Interviewer: The target is large ribosomal subunit protein bL27 from Flavobacterium psychrophilum.

Target sequence: MAHKKGVGSSKNGRESESKRLGVKIFGGQAAIAGNIIVRQRGSKHNPGENVYMGKDHTLHARVAGLVKFQKKGENKSYVSVVAFEA

Starting minibinder: PSEEERKTRKELKRELKALQKKTRKDAIKKFKKKYGDDWQDPPDSETKEFLKQYEPDFMRLIELNRLLQ

Co-folded model of the target and the binder:
């Protein structure tokens, strides 16, 4: 496998973790309890209503609902889930 | 139960992806019309109204996520 660069991998080593980082469920999309919404290295996005932060700073939906991203101030971002109540 | 009666994991993932795309597209269209660049932060009451309007779609999204865990 001498031609690994052409098989969809653009990174080597630990930088593959940074490719896994980012928003996984965008604002306006549905989530269910336990879903990962954001993978992040630090607390760039903070947990809002119906969202909890895991030990690795990953934000998870606490309940089923619609994801929203809120700016509170210039450097603060919160991720909330508006609960789906059937 | 027949395997043909149970959708394959691939088919379930495809259905989930399509339904997420549909509901998100409709949410964006609705909220951008009223809130422009702030479309990701509509009042919670409007989001709840949207969820009720699309209740069958959201019920299916929940079921699909459960099946694919």
């Amino acid at each position: 496998m001498a031609h690994k660069k052409g098989v969809g991998s653009s990174k080597n080593g630990r930088e593959s973790e940074s490719k896994r980082l980012g928003v996984k469920i965008f604002g306006g999309q549905a989530a269910i309890a336990g879903n990962i919404i954001v993978r992040q290295r630090g607390s760039k996005h903070n947990p809002g209503e119906n969202v909890y932060m895991g030990k690795d700073h990953t934000l998870h939906a606490r309940v089923a609902g619609l994801v929203k991203f809120q700016k509170k101030g210039e450097n603060k971002s919160y991720v909330s889930v508006v609960a789906f109540e059937a | 139960p027949s395997e043909e009666e149970r959708k394959t994991r691939k088919e379930l993932k495809r259905e989930l992806k399509a339904l997420q795309k549909k509901t998100r597209k409709d949410a964006i269209k609705k909220f951008k019309k009223k809130y422009g660049d702030d479309w990701q932060d509509p009042p919670d009451s409007e989001t709840k109204e949207f969820l009720k309007q699309y209740e069958p779609d959201f019920m299916r999204l929940i079921e699909l996520n459960r099946l694919l865990q």

Designer: Every structure and binding outcome here is a computed prediction, not a measurement.

Interviewer: What does E55R do in the binder's third helix?

Designer: It is predicted to impair binding. Arginine keeps glutamate's contact with target Phe84 and adds backbone hydrogen bonds to target Glu85 and Ala86. Contacts with target Gln29, Ile32 and Ala64 are lost elsewhere, perhaps outweighing that gain.

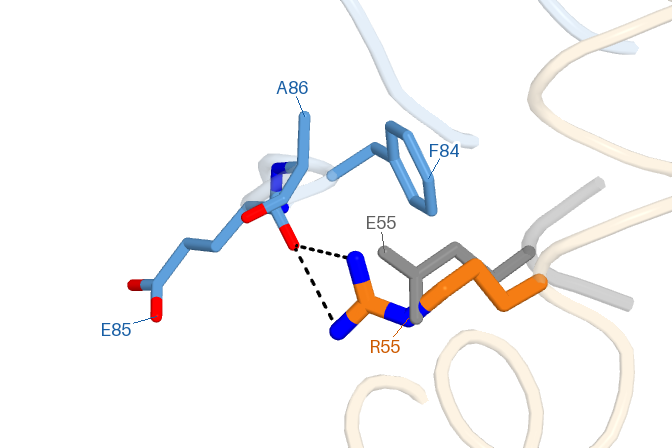
E55R beside target Phe84, Glu85 and Ala86, with the old side chain gray, the new one orange and target residues blue. Here and below, any dashes link polar atoms that lie close in one sampled model; the discussion ignores those that don't recur across predictions.

Interviewer: And L51Y+I62M, in the second and third helices?

Designer: Predicted affinity falls sharply. In the parent, Leu51 rests against target Leu66, Val82 and Phe84, and Ile62 against target Ile32, Ala64 and Phe84. The new design has no reliable bound arrangement, and neither substitution can be blamed separately.

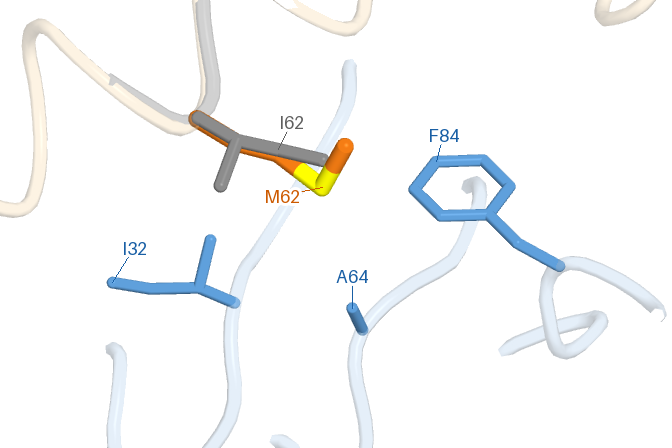
I62M near target Ile32, Ala64 and Phe84, with the parent overlaid on the new pose.

Interviewer: What about L51R alone?

Designer: It comes out far behind in the prediction. The binder cannot be placed with confidence, plausibly because a charged side chain suits the target's hydrophobic patch poorly.

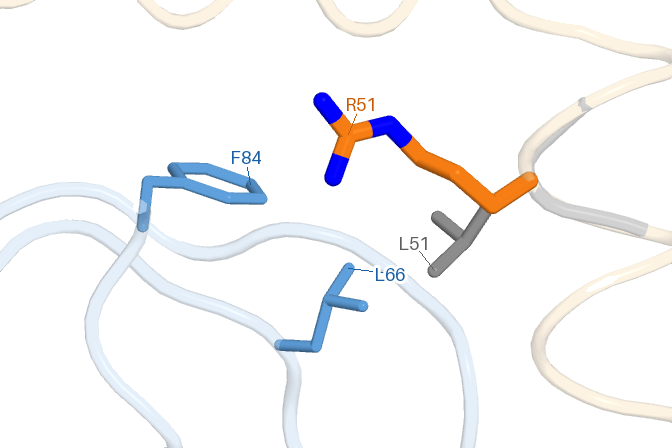
L51R near target Leu66 and Phe84, with the parent superimposed on the new pose.

Interviewer: How does T47L+F58W fare?

Designer: It underperforms in silico. In the second helix, position 47 keeps target Leu66 but trades Val82 for Lys68. In the third, tryptophan retains phenylalanine's contacts and adds target Gly65. Binder Arg24 loses its hydrogen bond to target Gly27, so the added bulk may shift the fit.

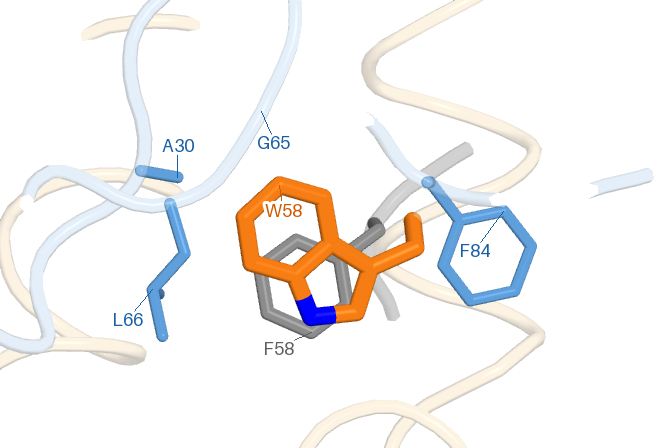
F58W with target Ala30, Gly65, Leu66 and Phe84.

Interviewer: And A27T, in the first helix?

Designer: Predicted binding is much weaker. Alanine only grazes target Gly28, and threonine yields no dependable pose. There may be too little room for a branched side chain.

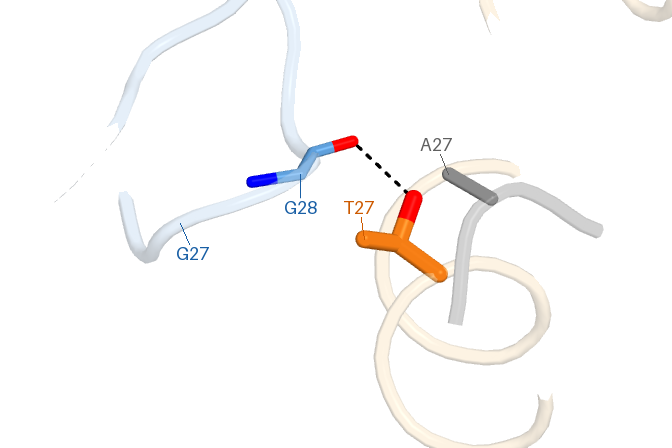
A27T beside target Gly27 and Gly28.

Interviewer: What happens with Q20N, in the same helix?

Designer: Predicted affinity falls. Glutamine hydrogen-bonds to the backbone of target Ala30, whereas asparagine, one carbon shorter, lies against target Gln29 and apparently cannot reach. Binder Leu51 and Phe58 also lose target Phe84.

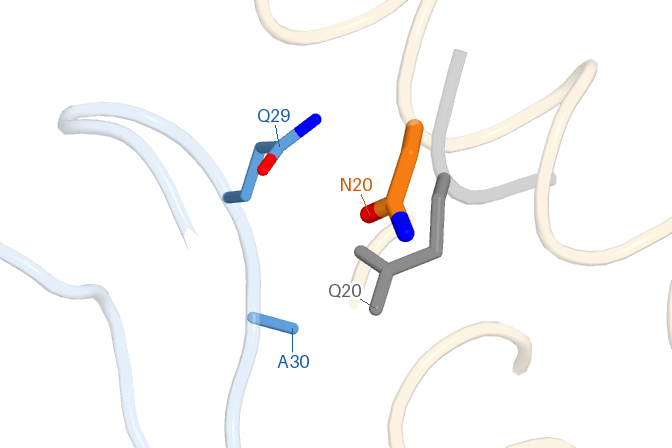
Q20N with target Gln29 and Ala30.

Interviewer: And W39H, in the loop after that helix?

Designer: It underperforms badly in silico. Tryptophan covers target Gly27, while the histidine design has no trustworthy placement. Glycine leaves the backbone exposed, which may favor the broader ring.

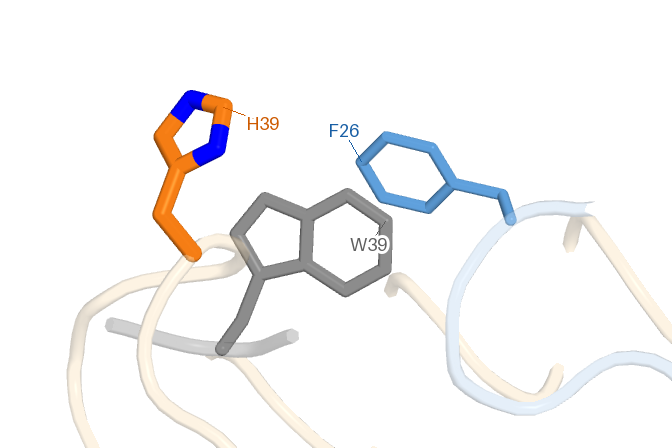
W39H near target Phe26, with the parent overlaid on the new pose.

Interviewer: What does T47V do?

Designer: It comes out ahead in the prediction and becomes the parent. Valine touches target Leu66 and Val82 as threonine does, but a methyl replacing the hydroxyl probably suits these nonpolar neighbors better. Binder Gln40 also gains a backbone hydrogen bond with target Phe69.

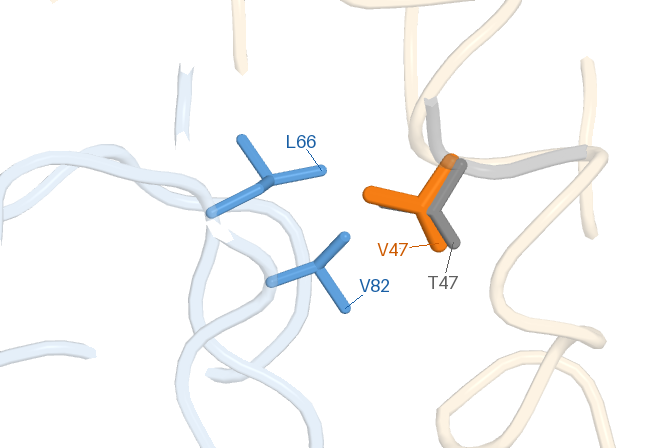
T47V against target Leu66 and Val82.

Interviewer: On that parent, what about E55R+F58M?

Designer: Predicted affinity rises slightly, and both are carried forward. Binder Arg55 keeps target Phe84, adding Ala86 and a hydrogen bond to the Glu85 backbone. The flexible methionine keeps target Ala30 and Phe84 while exchanging Leu66 for Ala64 and Gly65. Since E55R alone is unfavorable on the starting design, methionine may be the helpful part, though it isn't isolated.

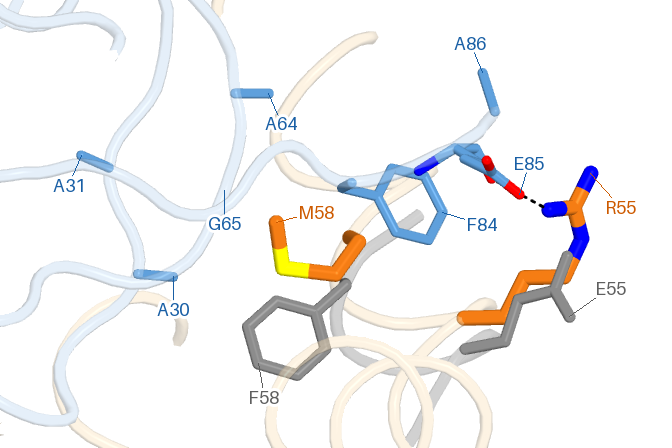
E55R+F58M among target Ala30, Ala64, Gly65, Phe84, Glu85 and Ala86.

Interviewer: How about K21E+M58F?

Designer: Predicted binding is weaker. In the first helix, position 21 gives up a marginal contact with target Gln29. Phenylalanine returns to target Leu66 at the expense of Ala64 and Gly65, and binder Gln20 loses a backbone hydrogen bond with target Ala30.

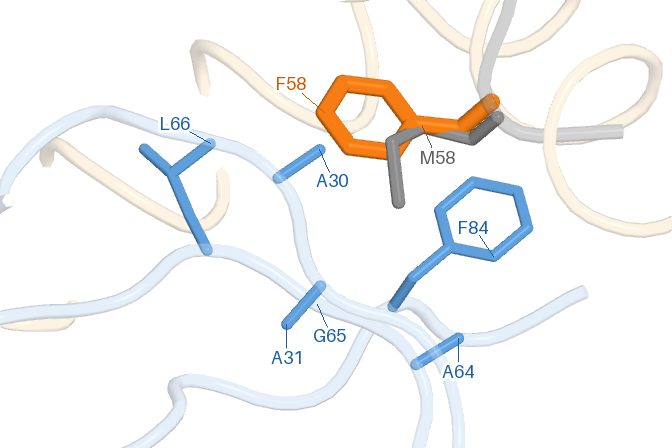
M58F with target Ala30, Ala64, Gly65, Leu66 and Phe84.

Interviewer: And K17R+M58F?

Designer: This comes out behind in the prediction too. Neither lysine nor arginine at 17, in the first helix, holds a lasting target contact, and phenylalanine makes the same exchange. The repetition points toward methionine fitting better here, without proving it.

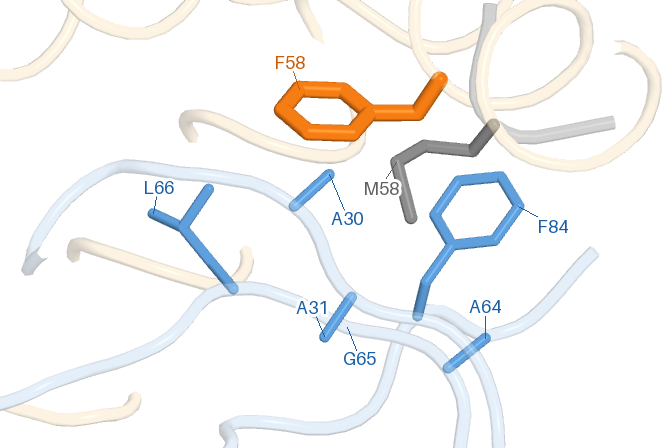
M58F amid target Ala30, Ala31, Ala64, Gly65, Leu66 and Phe84.

Interviewer: What does I62L do?

Designer: It is predicted to improve binding and joins the parent. Leucine keeps target Phe84 and moves from Ala64 to Ala86. Shifting the side chain's branch may let the binder settle differently, since its Thr23, Ala27 and Trp39 gain contacts with target Ala30, Gly28 and Gly27, respectively.

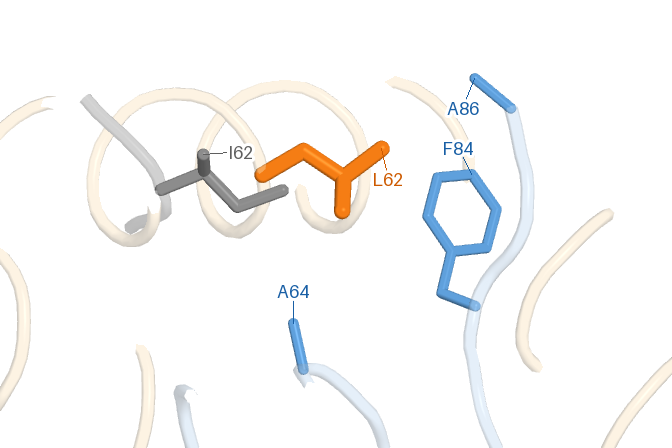
I62L with target Ala64, Phe84 and Ala86.

Interviewer: And A27S?

Designer: Predicted binding is about the same, so alanine stays. Serine still touches target Gly28 and adds a hydrogen bond to its backbone, which may only repay the cost of taking the hydroxyl out of water.

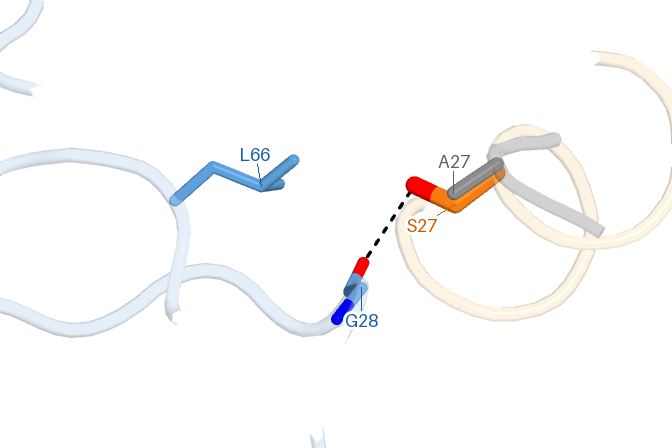
A27S near target Gly28 and Leu66.

Interviewer: What about L61V, in the third helix?

Designer: Predicted affinity falls steeply. Leucine spans target Ala30, Ile32, Ala64 and Gly65, but valine reaches only Ala30, probably leaving this nonpolar surface poorly covered.

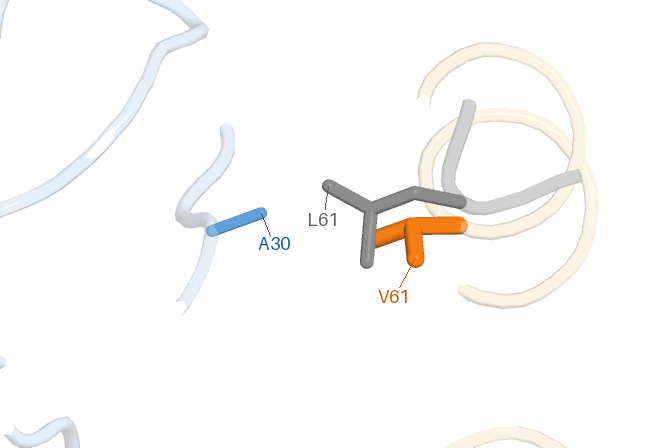
L61V beside target Ala30, with the parent superimposed on the new pose.

Interviewer: How does T8I fare?

Designer: It performs about level in silico and isn't kept. Neither side chain at this loop position engages the target steadily.

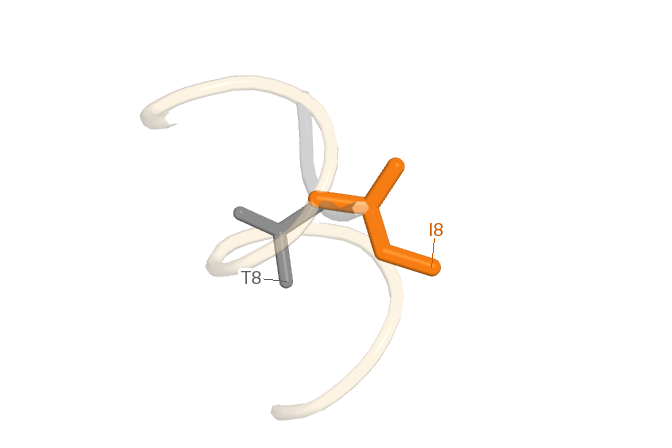
T8I, with no target residue near enough to draw.

Interviewer: And N65Q, in the third helix?

Designer: It is predicted to impair binding severely. Glutamine keeps target Ile32 and the hydrogen bond to the Ala33 backbone, but loses Ala64. Binder Trp39 and Gln40 also let go of target Gly27. The extra length may displace the binder, though the local change hardly explains so large an effect.

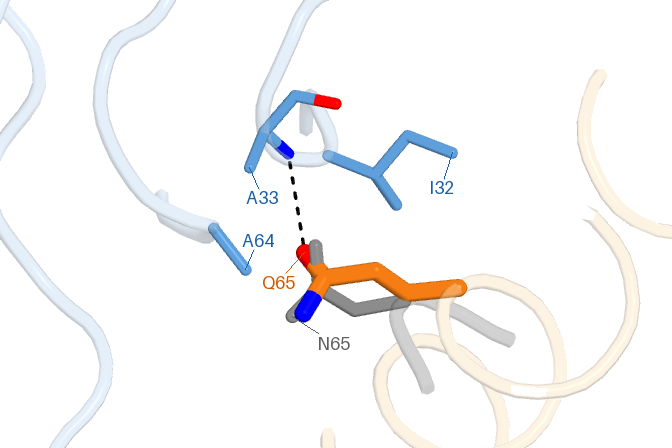
N65Q with target Ile32, Ala33 and Ala64.

Interviewer: What happens with Q20R+P42A?

Designer: The pair comes out far behind in the prediction. Arginine preserves the hydrogen bonds to target Ala30 and Asn35, but its packing shifts from Ala30 to Ile25. In the binder's loop, proline lies against target Lys68 and bonds to it through the backbone, whereas alanine scarcely reaches it. Extra bulk, a looser loop or both could be responsible.

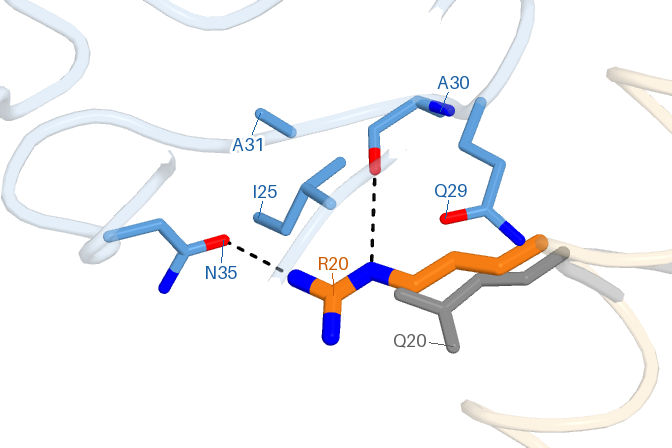
Q20R among target Ile25, Gln29, Ala30 and Asn35, with the parent overlaid on the new pose.

Interviewer: And R24H+M59V, in the first and third helices?

Designer: Predicted binding is far weaker. Histidine keeps target Phe26 and Gln29 but lacks arginine's hydrogen bonds with the Gly27 and Gly28 backbone. Valine keeps methionine's contact with target Phe84 but loses Ala86. Both replacements are shorter, and either could contribute.

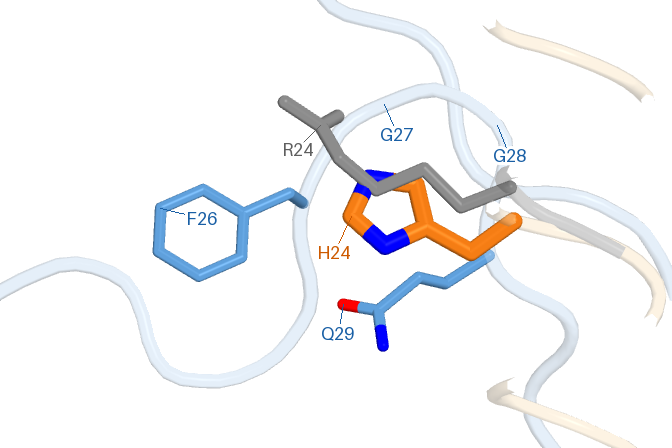
R24H with target Phe26, Gly27, Gly28 and Gln29.

Interviewer: Which design is best overall?

Designer: T47V+E55R+F58M+I62L, which far outperforms the starting design in silico and has a confidently modeled interface.

Its sequence: PSEEERKTRKELKRELKALQKKTRKDAIKKFKKKYGDDWQDPPDSEVKEFLKQYRPDMMRLLELNRLLQ

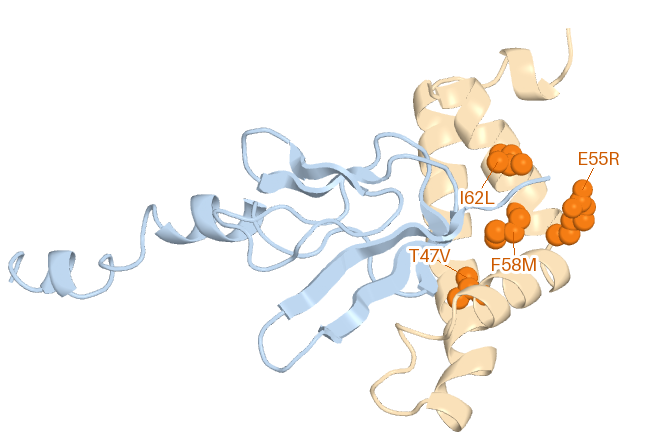
The final complex, with the target pale blue, the binder pale orange and the side chains of T47V+E55R+F58M+I62L as orange spheres.

Interviewer: What does this target want from a binder?

Designer: The predictions favor closely fitted nonpolar side chains. Binder Val47 covers target Leu66 and Val82, while binder Leu51, Met58, Met59 and Leu62 surround target Phe84. Binder Leu61 supplies the reach to span target Ala30, Ile32, Ala64 and Gly65.

They also favor polar side chains of suitable length to meet exposed backbone: binder Gln20, Arg24 and Asn65 bond to target Ala30, Gly27 and Ala33, respectively. In the binder's loop, the broad Trp39 ring covers target Gly27, while binder Pro42 and the acidic Asp41 and Asp44 hold target Lys68. Binder position 27 does best with something small, alanine or serine.

On the binder, the predictions argue against arginine at 51, threonine at 27, a smaller ring at 39, shortening 20 or 61, and lengthening 65. They also suggest that an extra hydrogen bond is worth little if packing elsewhere is lost.